# Exploring a nanobody against maltose acetyltransferase

The target is maltose acetyltransferase from Corynebacterium, possibly just one domain of it.

Target sequence: MIASAGWEIAHPIVVGKQAWLGAGVIVLPGVTIGERAVIGAGSVVTHDIPDDTIAYGNPARVIRTANPHTTYEL

Starting nanobody (the binder), numbered sequentially along its chain: QVQLVESGGGLVQAGGSLRLSCAASRSDIKIDAFGWYRQAPGKQRELVADIIVGIPPRYADSVKGRFTIARDNAKNTAYLQMNSLKPEDTAVYYCNAVSLSGGRRELWGQGTQVTVSS

Co-folded model of the target and the binder:
């Protein structure tokens, strides 16, 4: 009963409450996306994104804070 | 060096309209976000509207439905159409731009005065 197979290690993705991810966003394993964060469409998220921020790009980088006194046009 | 040049400000009666423009001085720099901020005397600068690539435009609650932000990528220019202007909209309006190319770079315009008379 000796297991010689490799061990599987999970790198969970965590998406915070009320986070908004645009179409075609790719999130790498082990990344946490903060609460109320906004990720622009087509972004590749390779590092954690703080709460209440807006990020975009490949790799995604924070552009601005998410202002609580603003609304998006739908 | 990249500079932001604002234009289109001025004096207008309440209920009137103005269109602000903000042009980046170079067309070969990729601008990932444009924004308009305003500052009235004795108040903190506040975000009015922004347009970020891949995200729907945002508006301050106080201007939603009256102001529209747009951009023209070919001209590297952002616009703010301001309709139904109120005396409370009187402020210096500043253009802001963020480029992520080669690291995050944030640019500010010099500001343009908007004055809404009653």
């Amino acid at each position: 009963m000796i297991a010689s197979a490799g061990w599987e290690i999970a790198h969970p993705i965590v998406v915070g409450k009320q986070a908004w991810l645009g179409a075609g966003v790719i999130v790498l394993p082990g990344v946490t996306i903060g609460e109320r964060a906004v990720i622009g469409a087509g972004s590749v998220v390779t590092h954690d994104i703080p709460d209440d921020t807006i990020a975009y790009g490949n790799p995604a980088r924070v552009i601005r804070t998410a202002n609580p006194h603003t609304t998006y046009e739908l | 060096q990249v500079q932001l040049v604002e234009s289109g400000g001025g004096l207008v009666q309440a209920g009137g309209s103005l269109r602000l423009s903000c042009a980046a001085s170079r067309s070969d720099i990729k601008i990932d976000a444009f924004g308009w901020y305003r500052q009235a005397p004795g108040k903190q600068r506040e975000l009015v509207a922004d347009i970020i690539v891949g995200i729907p435009p945002r508006y301050a609650d106080s201007v939603k439905g009256r102001f529209t932000i747009a951009r023209d990528n070919a001209k590297n220019t952002a616009y703010l159409q301001m309709n139904s202007l109120k005396p409370e909209d009187t402020a210096v309006y500043y253009c802001n731009a963020v480029s992520l190319s080669g690291g995050r770079r944030e640019l500010w315009g010099q500001g343009t005065q908007v004055t809404v008379s009653s």

All structures and effects on binding described here are computed predictions, and none has been measured.

## Trial 1

Problem: What happens when the binder's Asp50 changes to Asn in CDR2 and Leu100 to Trp in CDR3?

Solution: Predicted binding is far weaker, and no reliable complex emerges. Asp50 forms a salt bridge with target Arg64, which neutral Asn cannot reproduce. Leu100 rests against target Ile63, where Trp may be too bulky. Either change could be responsible.

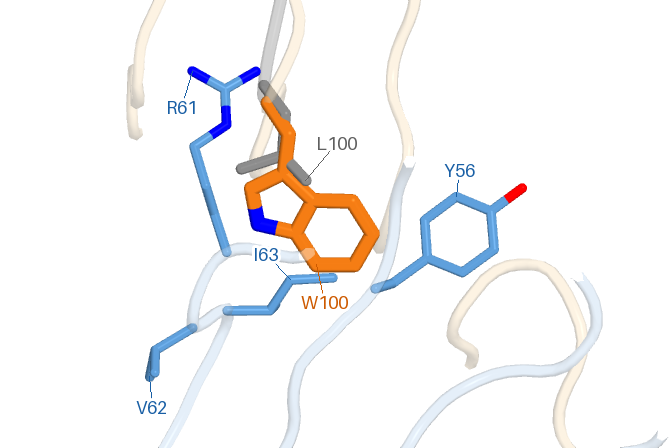
Leu100 to Trp, laid onto the earlier pose near target Tyr56, Arg61 and Ile63, with the old side chain gray, the new one orange and target residues blue. Each close-up shows one of several predicted models, with close polar atoms joined by dashes; the text goes by what most predictions agree on, which may be fewer bonds.

## Trial 2

Problem: How does the binder fare with Gly35 to Lys in CDR1 and Ile52 to Val in CDR2?

Solution: The pair is predicted to be very harmful, leaving the binder's placement uncertain. Gly35 lies beside target Arg64, so Lys could bring crowding and charge repulsion. Val may also shorten the reach of position 52 toward target Ile54.

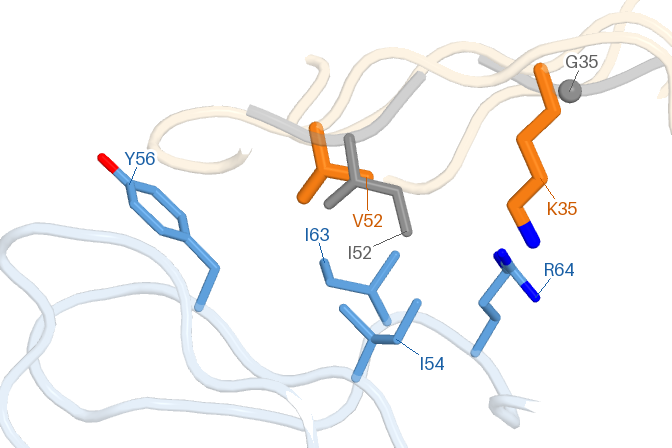
Ile52 to Val and Gly35 to Lys, with target Ile54, Tyr56, Ile63 and Arg64.

## Trial 3

Problem: What does Phe34 to Met do in CDR1?

Solution: It is predicted to be harmless but no help, so the starting design remains the running best. Both hydrophobic side chains only graze target Arg64, suggesting that this position contributes little directly.

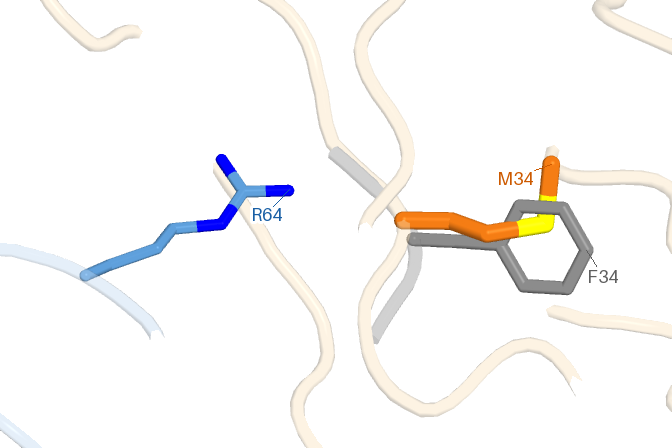
Phe34 to Met, with target Arg64.

## Trial 4

Problem: What follows from Pro57 to Ile in CDR2 and Gly103 to Leu in CDR3?

Solution: Predicted binding is stronger, and both changes enter the running best. Position 57 keeps its backbone hydrogen bond with target Glu73, while position 103 stays at the fringe of target Arg61. The gains lie elsewhere: binder Ile55 meets target Ile54, Arg58 leans on target Thr70, and Asp61 hydrogen-bonds to target Thr71. Removing a rigid proline may let CDR2 settle, though neither change is tested alone.

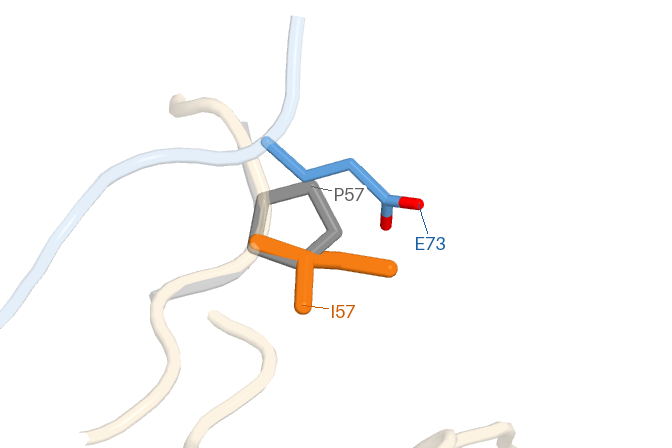
Pro57 to Ile, with target Glu73.

## Trial 5

Problem: What is the effect of Pro56 to Trp in CDR2 and Arg104 to Tyr in CDR3?

Solution: Predicted binding becomes much weaker. Trp56 keeps contact with target Trp20 and trades target Tyr72 for Val38, Gly40, Ile54 and Leu74. However, its neighbor Ile55 loses packing, and binder Gly54 loses its backbone hydrogen bond with target Ala41. Tyr104 also gives up the arginine's hydrogen bonds to the backbone of target Val62 and Ile63. The ring's new contacts apparently cannot repay these losses.

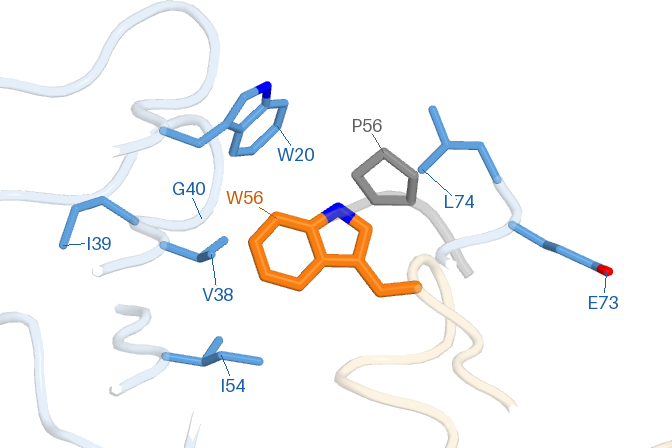
Pro56 to Trp, with target Trp20, Val38, Gly40, Ile54 and Leu74.

## Trial 6

Problem: How do Val53 to Phe and Tyr59 to His, both in CDR2, affect the design?

Solution: Together they are predicted to be very harmful, and no dependable pose results. In the running best, Val53 touches target Tyr56, while Tyr59 lies against target Glu73 and pairs its backbone with target Thr71. The smaller, more polar His might support that pairing less well, but the two effects cannot be separated here.

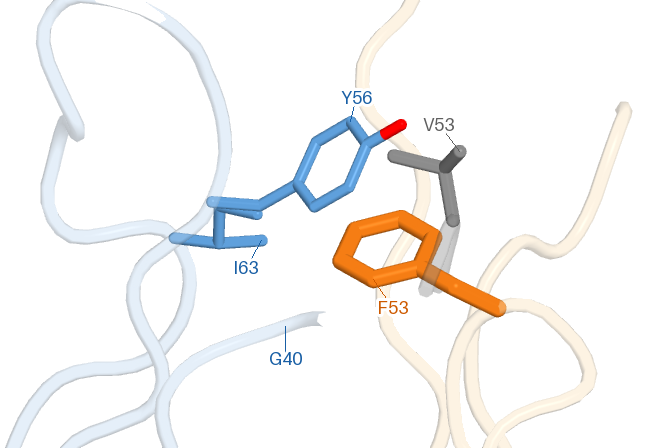
Val53 to Phe, with target Gly40, Tyr56 and Ile63.

## Trial 7

Problem: What comes of Arg58 to Ser in CDR2, with Leu103 back to Gly and Arg105 to Thr in CDR3?

Solution: The combination is predicted to be helpful and becomes the running best. Arg58 places a positive charge near target Arg64. Ser removes that charge and still touches target Tyr72, while binder Asp50 now packs against target Arg64 too. Relief of repulsion is a plausible cause, since positions 103 and 105 hardly engage the target. The gain comes despite binder Gly102 losing a hydrogen bond to target Arg61.

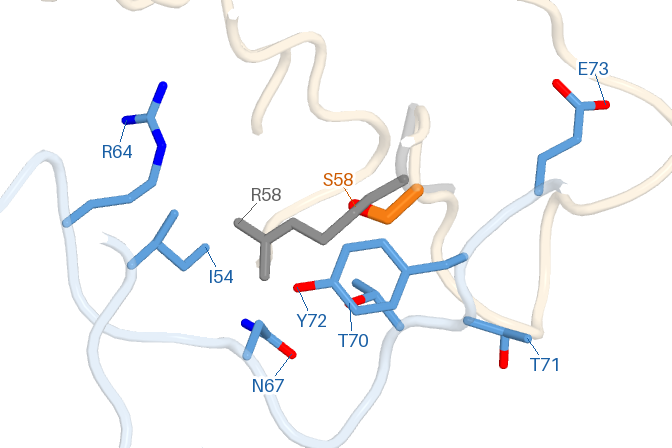
Arg58 to Ser, with target Arg64, Thr70 and Tyr72.

## Trial 8

Problem: What does Asp50 to Trp do by itself?

Solution: Predicted binding is far weaker, with no trustworthy pose. A compact acid paired with target Arg64 gives way to a large neutral ring. This single change shows that position 50 matters, although lost charge and added bulk could both contribute.

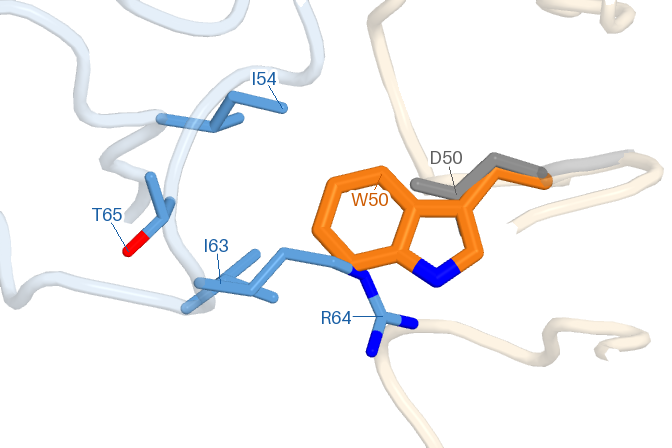
Asp50 to Trp, laid onto the earlier pose near target Ile54, Ile63 and Arg64.

## Trial 9

Problem: What if Ile52 changes to Glu and Ile55 to Met in CDR2, with Leu100 to Tyr in CDR3?

Solution: The set is predicted to be very harmful, and the complex cannot be modelled reliably. All three original residues make nonpolar contacts: Ile52 with target Ile54, Ile55 with target Val38, Gly40 and Tyr72, and Leu100 with target Tyr56, Arg61 and Ile63. Burying an acid against an isoleucine is probably costly, though the other changes may share the blame.

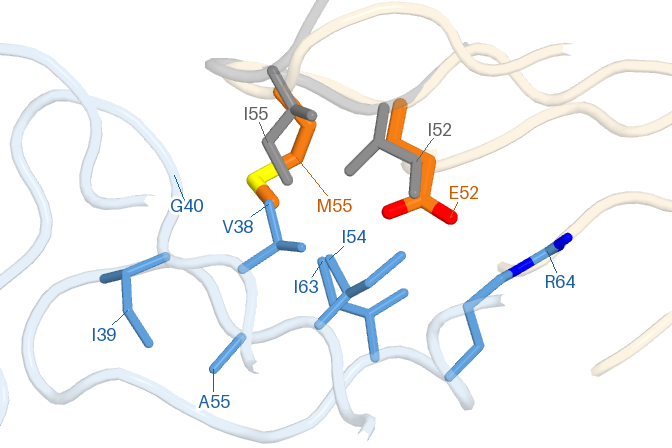
Ile55 to Met and Ile52 to Glu, with target Val38, Gly40 and Ile54.

## Trial 10

Problem: How does the binder respond to Asp32 to Gly in CDR1, Gly54 to Glu in CDR2 and Leu100 to Ile in CDR3?

Solution: Predicted binding is much weaker. Glu54 retains the backbone bond with target Ala41 and adds packing there and on target Gly40 and Tyr56. Yet Ile100 loses target Arg61 and Ile63, and Gly32 makes no lasting contact. Binder Tyr37 loses its hydrogen bond to target Arg64, and binder Arg104 ends up near the like charge of target Arg61. The disturbance is too widespread to assign to one change.

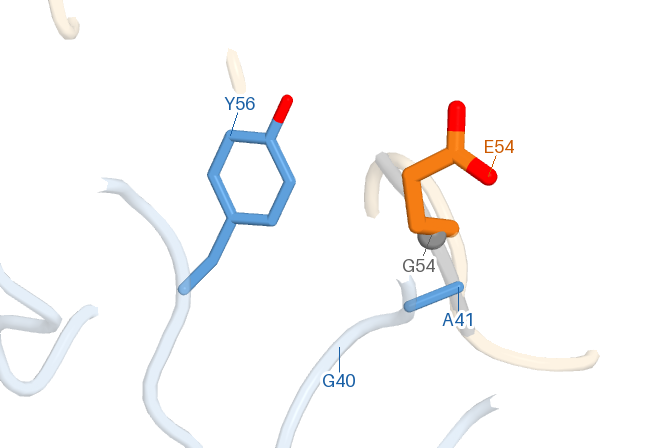
Gly54 to Glu, with target Gly40, Ala41 and Tyr56.

## Trial 11

Problem: What results from Asp50 to Glu, Ile57 to Ser and Ser58 to Asp, all in CDR2?

Solution: These are predicted to be very harmful. Glu50 keeps the negative charge but loses the salt bridge with target Arg64, suggesting that length matters too. Asp58 gains a hydrogen bond to target Thr70, but the backbone bonds from binder positions 57 and 59 to target Glu73 and Thr71 disappear.

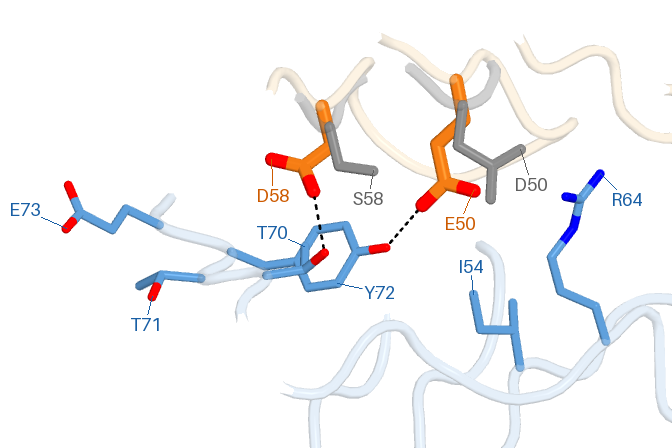
Ser58 to Asp and Asp50 to Glu, with target Arg64, Thr70 and Tyr72.

## Trial 12

Problem: What about Asp50 to Ser together with Glu106 to Gln in CDR3?

Solution: Predicted binding is far weaker, and the binder finds no convincing placement. Both changes remove negative charge near target Arg64. Asp50 supplies the salt bridge while Glu106 only brushes that arginine, so Ser50 is the likelier cause.

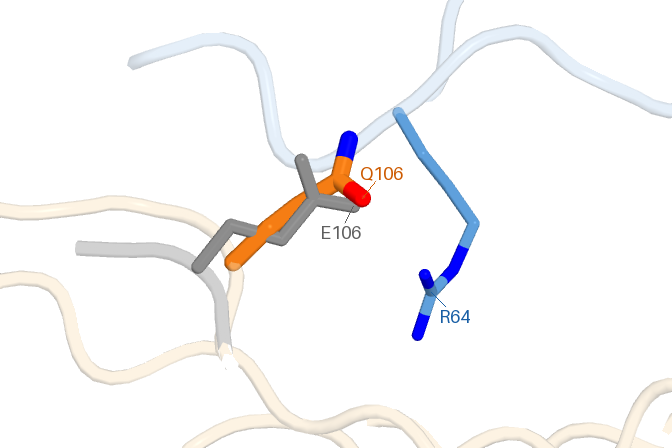
Glu106 to Gln, laid onto the earlier pose near target Arg64.

## Trial 13

Problem: What does Leu100 to Val do alone in CDR3?

Solution: Predicted binding is stronger, and Val100 joins the running best. It still rests on target Tyr56 and Arg61, though it gives up target Ile63 and a backbone hydrogen bond to target Arg61. Binder Asp32 now packs against target Tyr56. A smaller side chain that stays nonpolar may let CDR1 and CDR3 fit around that ring together.

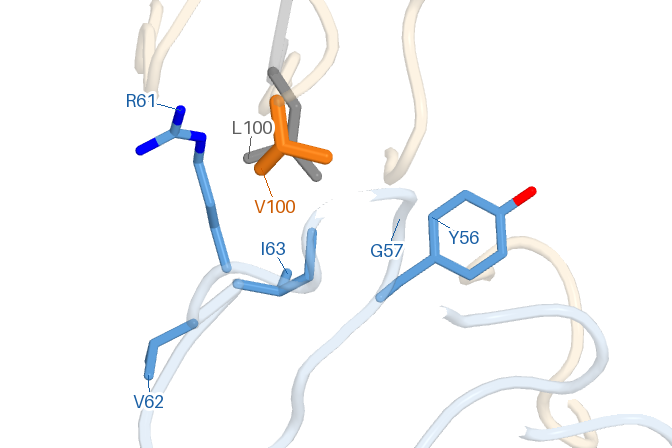
Leu100 to Val, with target Tyr56, Arg61 and Ile63.

## Trial 14

Problem: How do Asp32 to Ser and Phe34 to His in CDR1 work with Arg104 to Lys in CDR3?

Solution: The trio is predicted to be very harmful, with no reliable pose. Arg104 hydrogen-bonds to the backbone of target Val62 and Ile63, which the single amino group of Lys may struggle to match. Ser32 could lose the contact with target Tyr56, and polar His34 could unsettle the binder's own core.

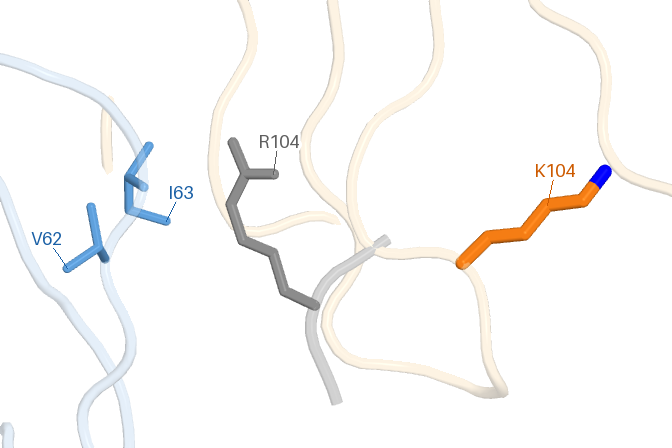
Arg104 to Lys, laid onto the earlier pose near target Val62 and Ile63.

## Trial 15

Problem: What happens with Lys30 to Trp in CDR1 and Val100 to Asp in CDR3?

Solution: Predicted binding falls to a much weaker level. Asp100 gains a salt bridge with target Arg61, but both it and binder Asp32 lose their packing on target Tyr56. Trp30 makes no steady contact. An exposed salt bridge may be poor compensation for uncovering the tyrosine.

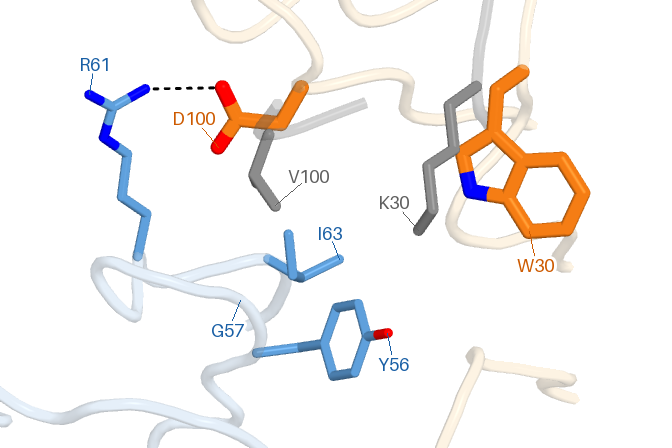
Val100 to Asp and Lys30 to Trp, with target Tyr56 and Arg61.

## Trial 16

Problem: What is the effect of Gly54 to Thr alone in CDR2?

Solution: It is predicted to be harmful. Thr54 touches target Ala41 and Tyr56, and a hydrogen bond to the backbone of Ala41 remains, but it is no longer the backbone-to-backbone pairing. Glycine may suit this loop because it allows backbone angles that other residues resist.

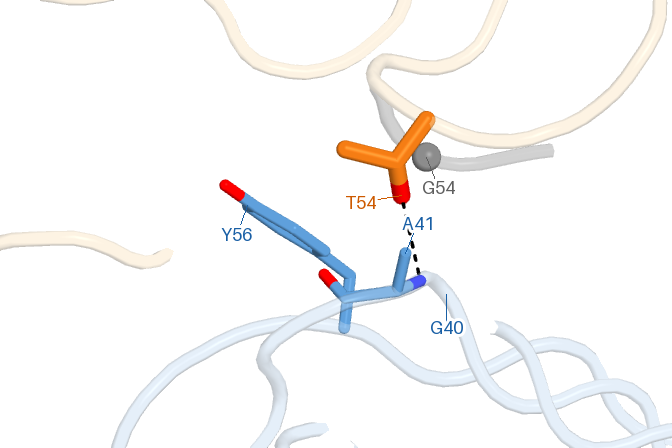
Gly54 to Thr, with target Gly40, Ala41 and Tyr56.

## Trial 17

Problem: What follows from Asp50 to Gly and Ser58 back to Arg in CDR2, plus Val100 to Thr in CDR3?

Solution: Far weaker binding is predicted, and the pose is uncertain. The CDR2 changes remove the acidic partner of target Arg64 and restore a positive charge nearby. Thr100 also introduces a hydroxyl where Val packs on target Tyr56. Any of these could contribute.

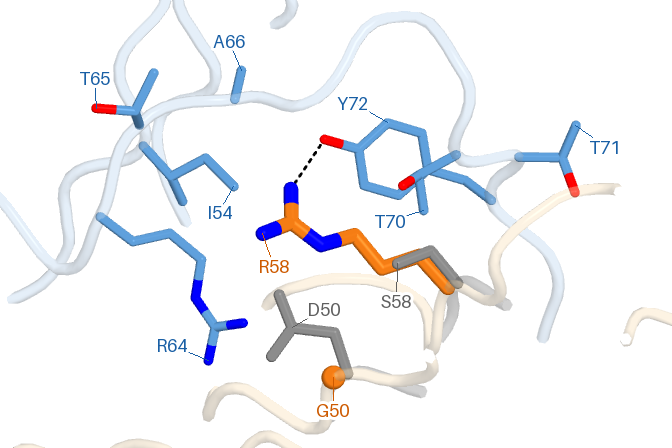
Ser58 to Arg and Asp50 to Gly, with target Arg64, Thr70 and Tyr72.

## Trial 18

Problem: How does the design fare with Val98 to Ile and Val100 back to Leu in CDR3?

Solution: Predicted binding is weaker. Ile98 keeps target Ile63 and reaches target Arg64, while Leu100 regains target Ile63 and its backbone bond to target Arg61. However, neither Leu100 nor binder Asp32 now packs on target Tyr56. Undoing trial 13 may explain the decline, leaving the effect of Ile98 unclear.

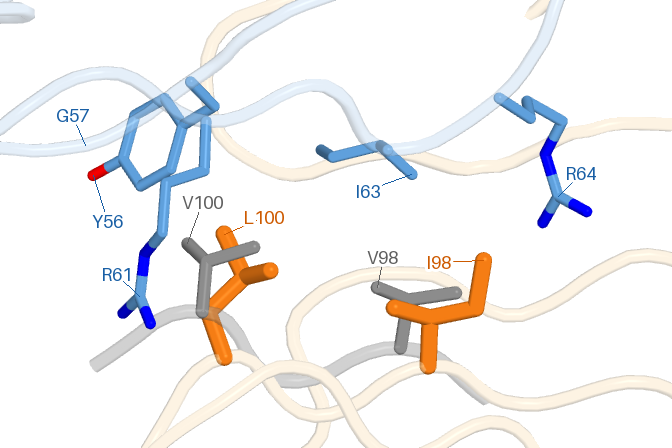
Val100 to Leu and Val98 to Ile, with target Tyr56, Arg61, Ile63 and Arg64.

## Trial 19

Problem: What comes of Lys30 to Ile in CDR1, Val53 to Phe in CDR2 and Gly103 to Tyr in CDR3?

Solution: Predicted binding is about the same, so none is carried forward. Phe53 contacts target Tyr56 as Val does, Ile30 and Tyr103 stay clear of the target, and binder Gly102 regains a hydrogen bond to target Arg61. Tolerance of Phe53 here points toward His59 as the trouble in trial 6, although the surrounding sequence differs.

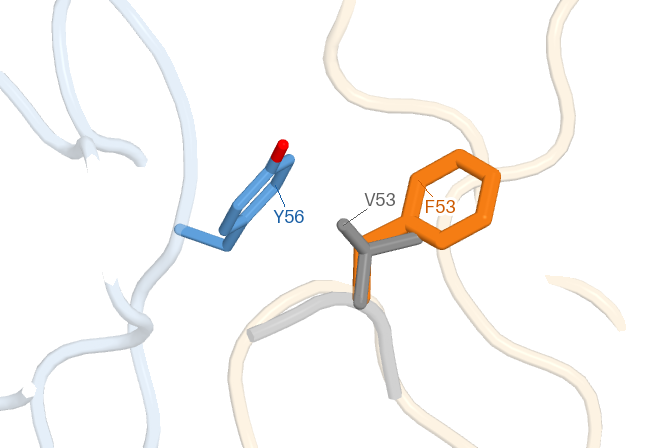
Val53 to Phe, with target Tyr56.

## The final design and what the target wants

The overall best comes from trial 13 and carries Pro57 to Ile, Arg58 to Ser, Leu100 to Val and Arg105 to Thr. Its interface is modelled confidently, and its predicted binding is far stronger than at the start.

Final sequence: QVQLVESGGGLVQAGGSLRLSCAASRSDIKIDAFGWYRQAPGKQRELVADIIVGIPISYADSVKGRFTIARDNAKNTAYLQMNSLKPEDTAVYYCNAVSVSGGRTELWGQGTQVTVSS

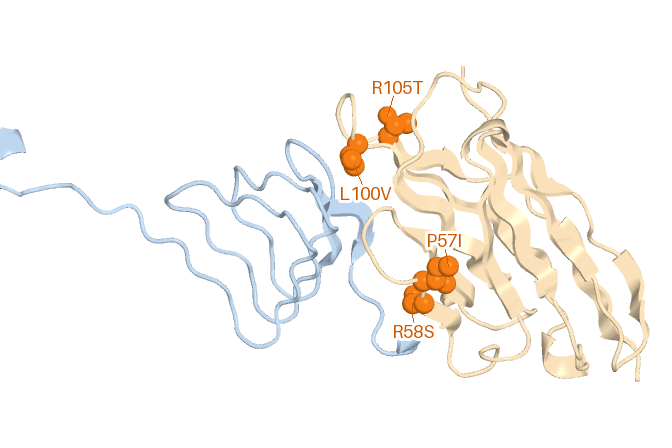
The final complex, with the target pale blue, the binder pale orange and side chains that differ from the start as orange spheres.

The predictions favor a short acid, Asp50, facing target Arg64, supported by hydrogen bonds from binder Tyr37 and Asn96. Every variant replacing Asp50 fares far worse, though only Trp is tested alone. Nearby, small neutral Ser58 appears preferable to a positive residue.

They also favor nonpolar side chains at binder positions 52, 53, 55, 56 and 98, covering target Trp20, Val38, Ile54, Tyr56, Ile63 and Tyr72. Compact Val100 and Asp32 share target Tyr56. Backbone bonds from binder Gly54, Ile57 and Tyr59 to target Ala41, Glu73 and Thr71 hold CDR2 in place, while Arg104 anchors CDR3 to the target's backbone.

The predictions argue against extra positive charge near target Arg64, a side chain at position 54, and bulky or polar residues at position 100. New contacts tend not to help when they displace these existing ones.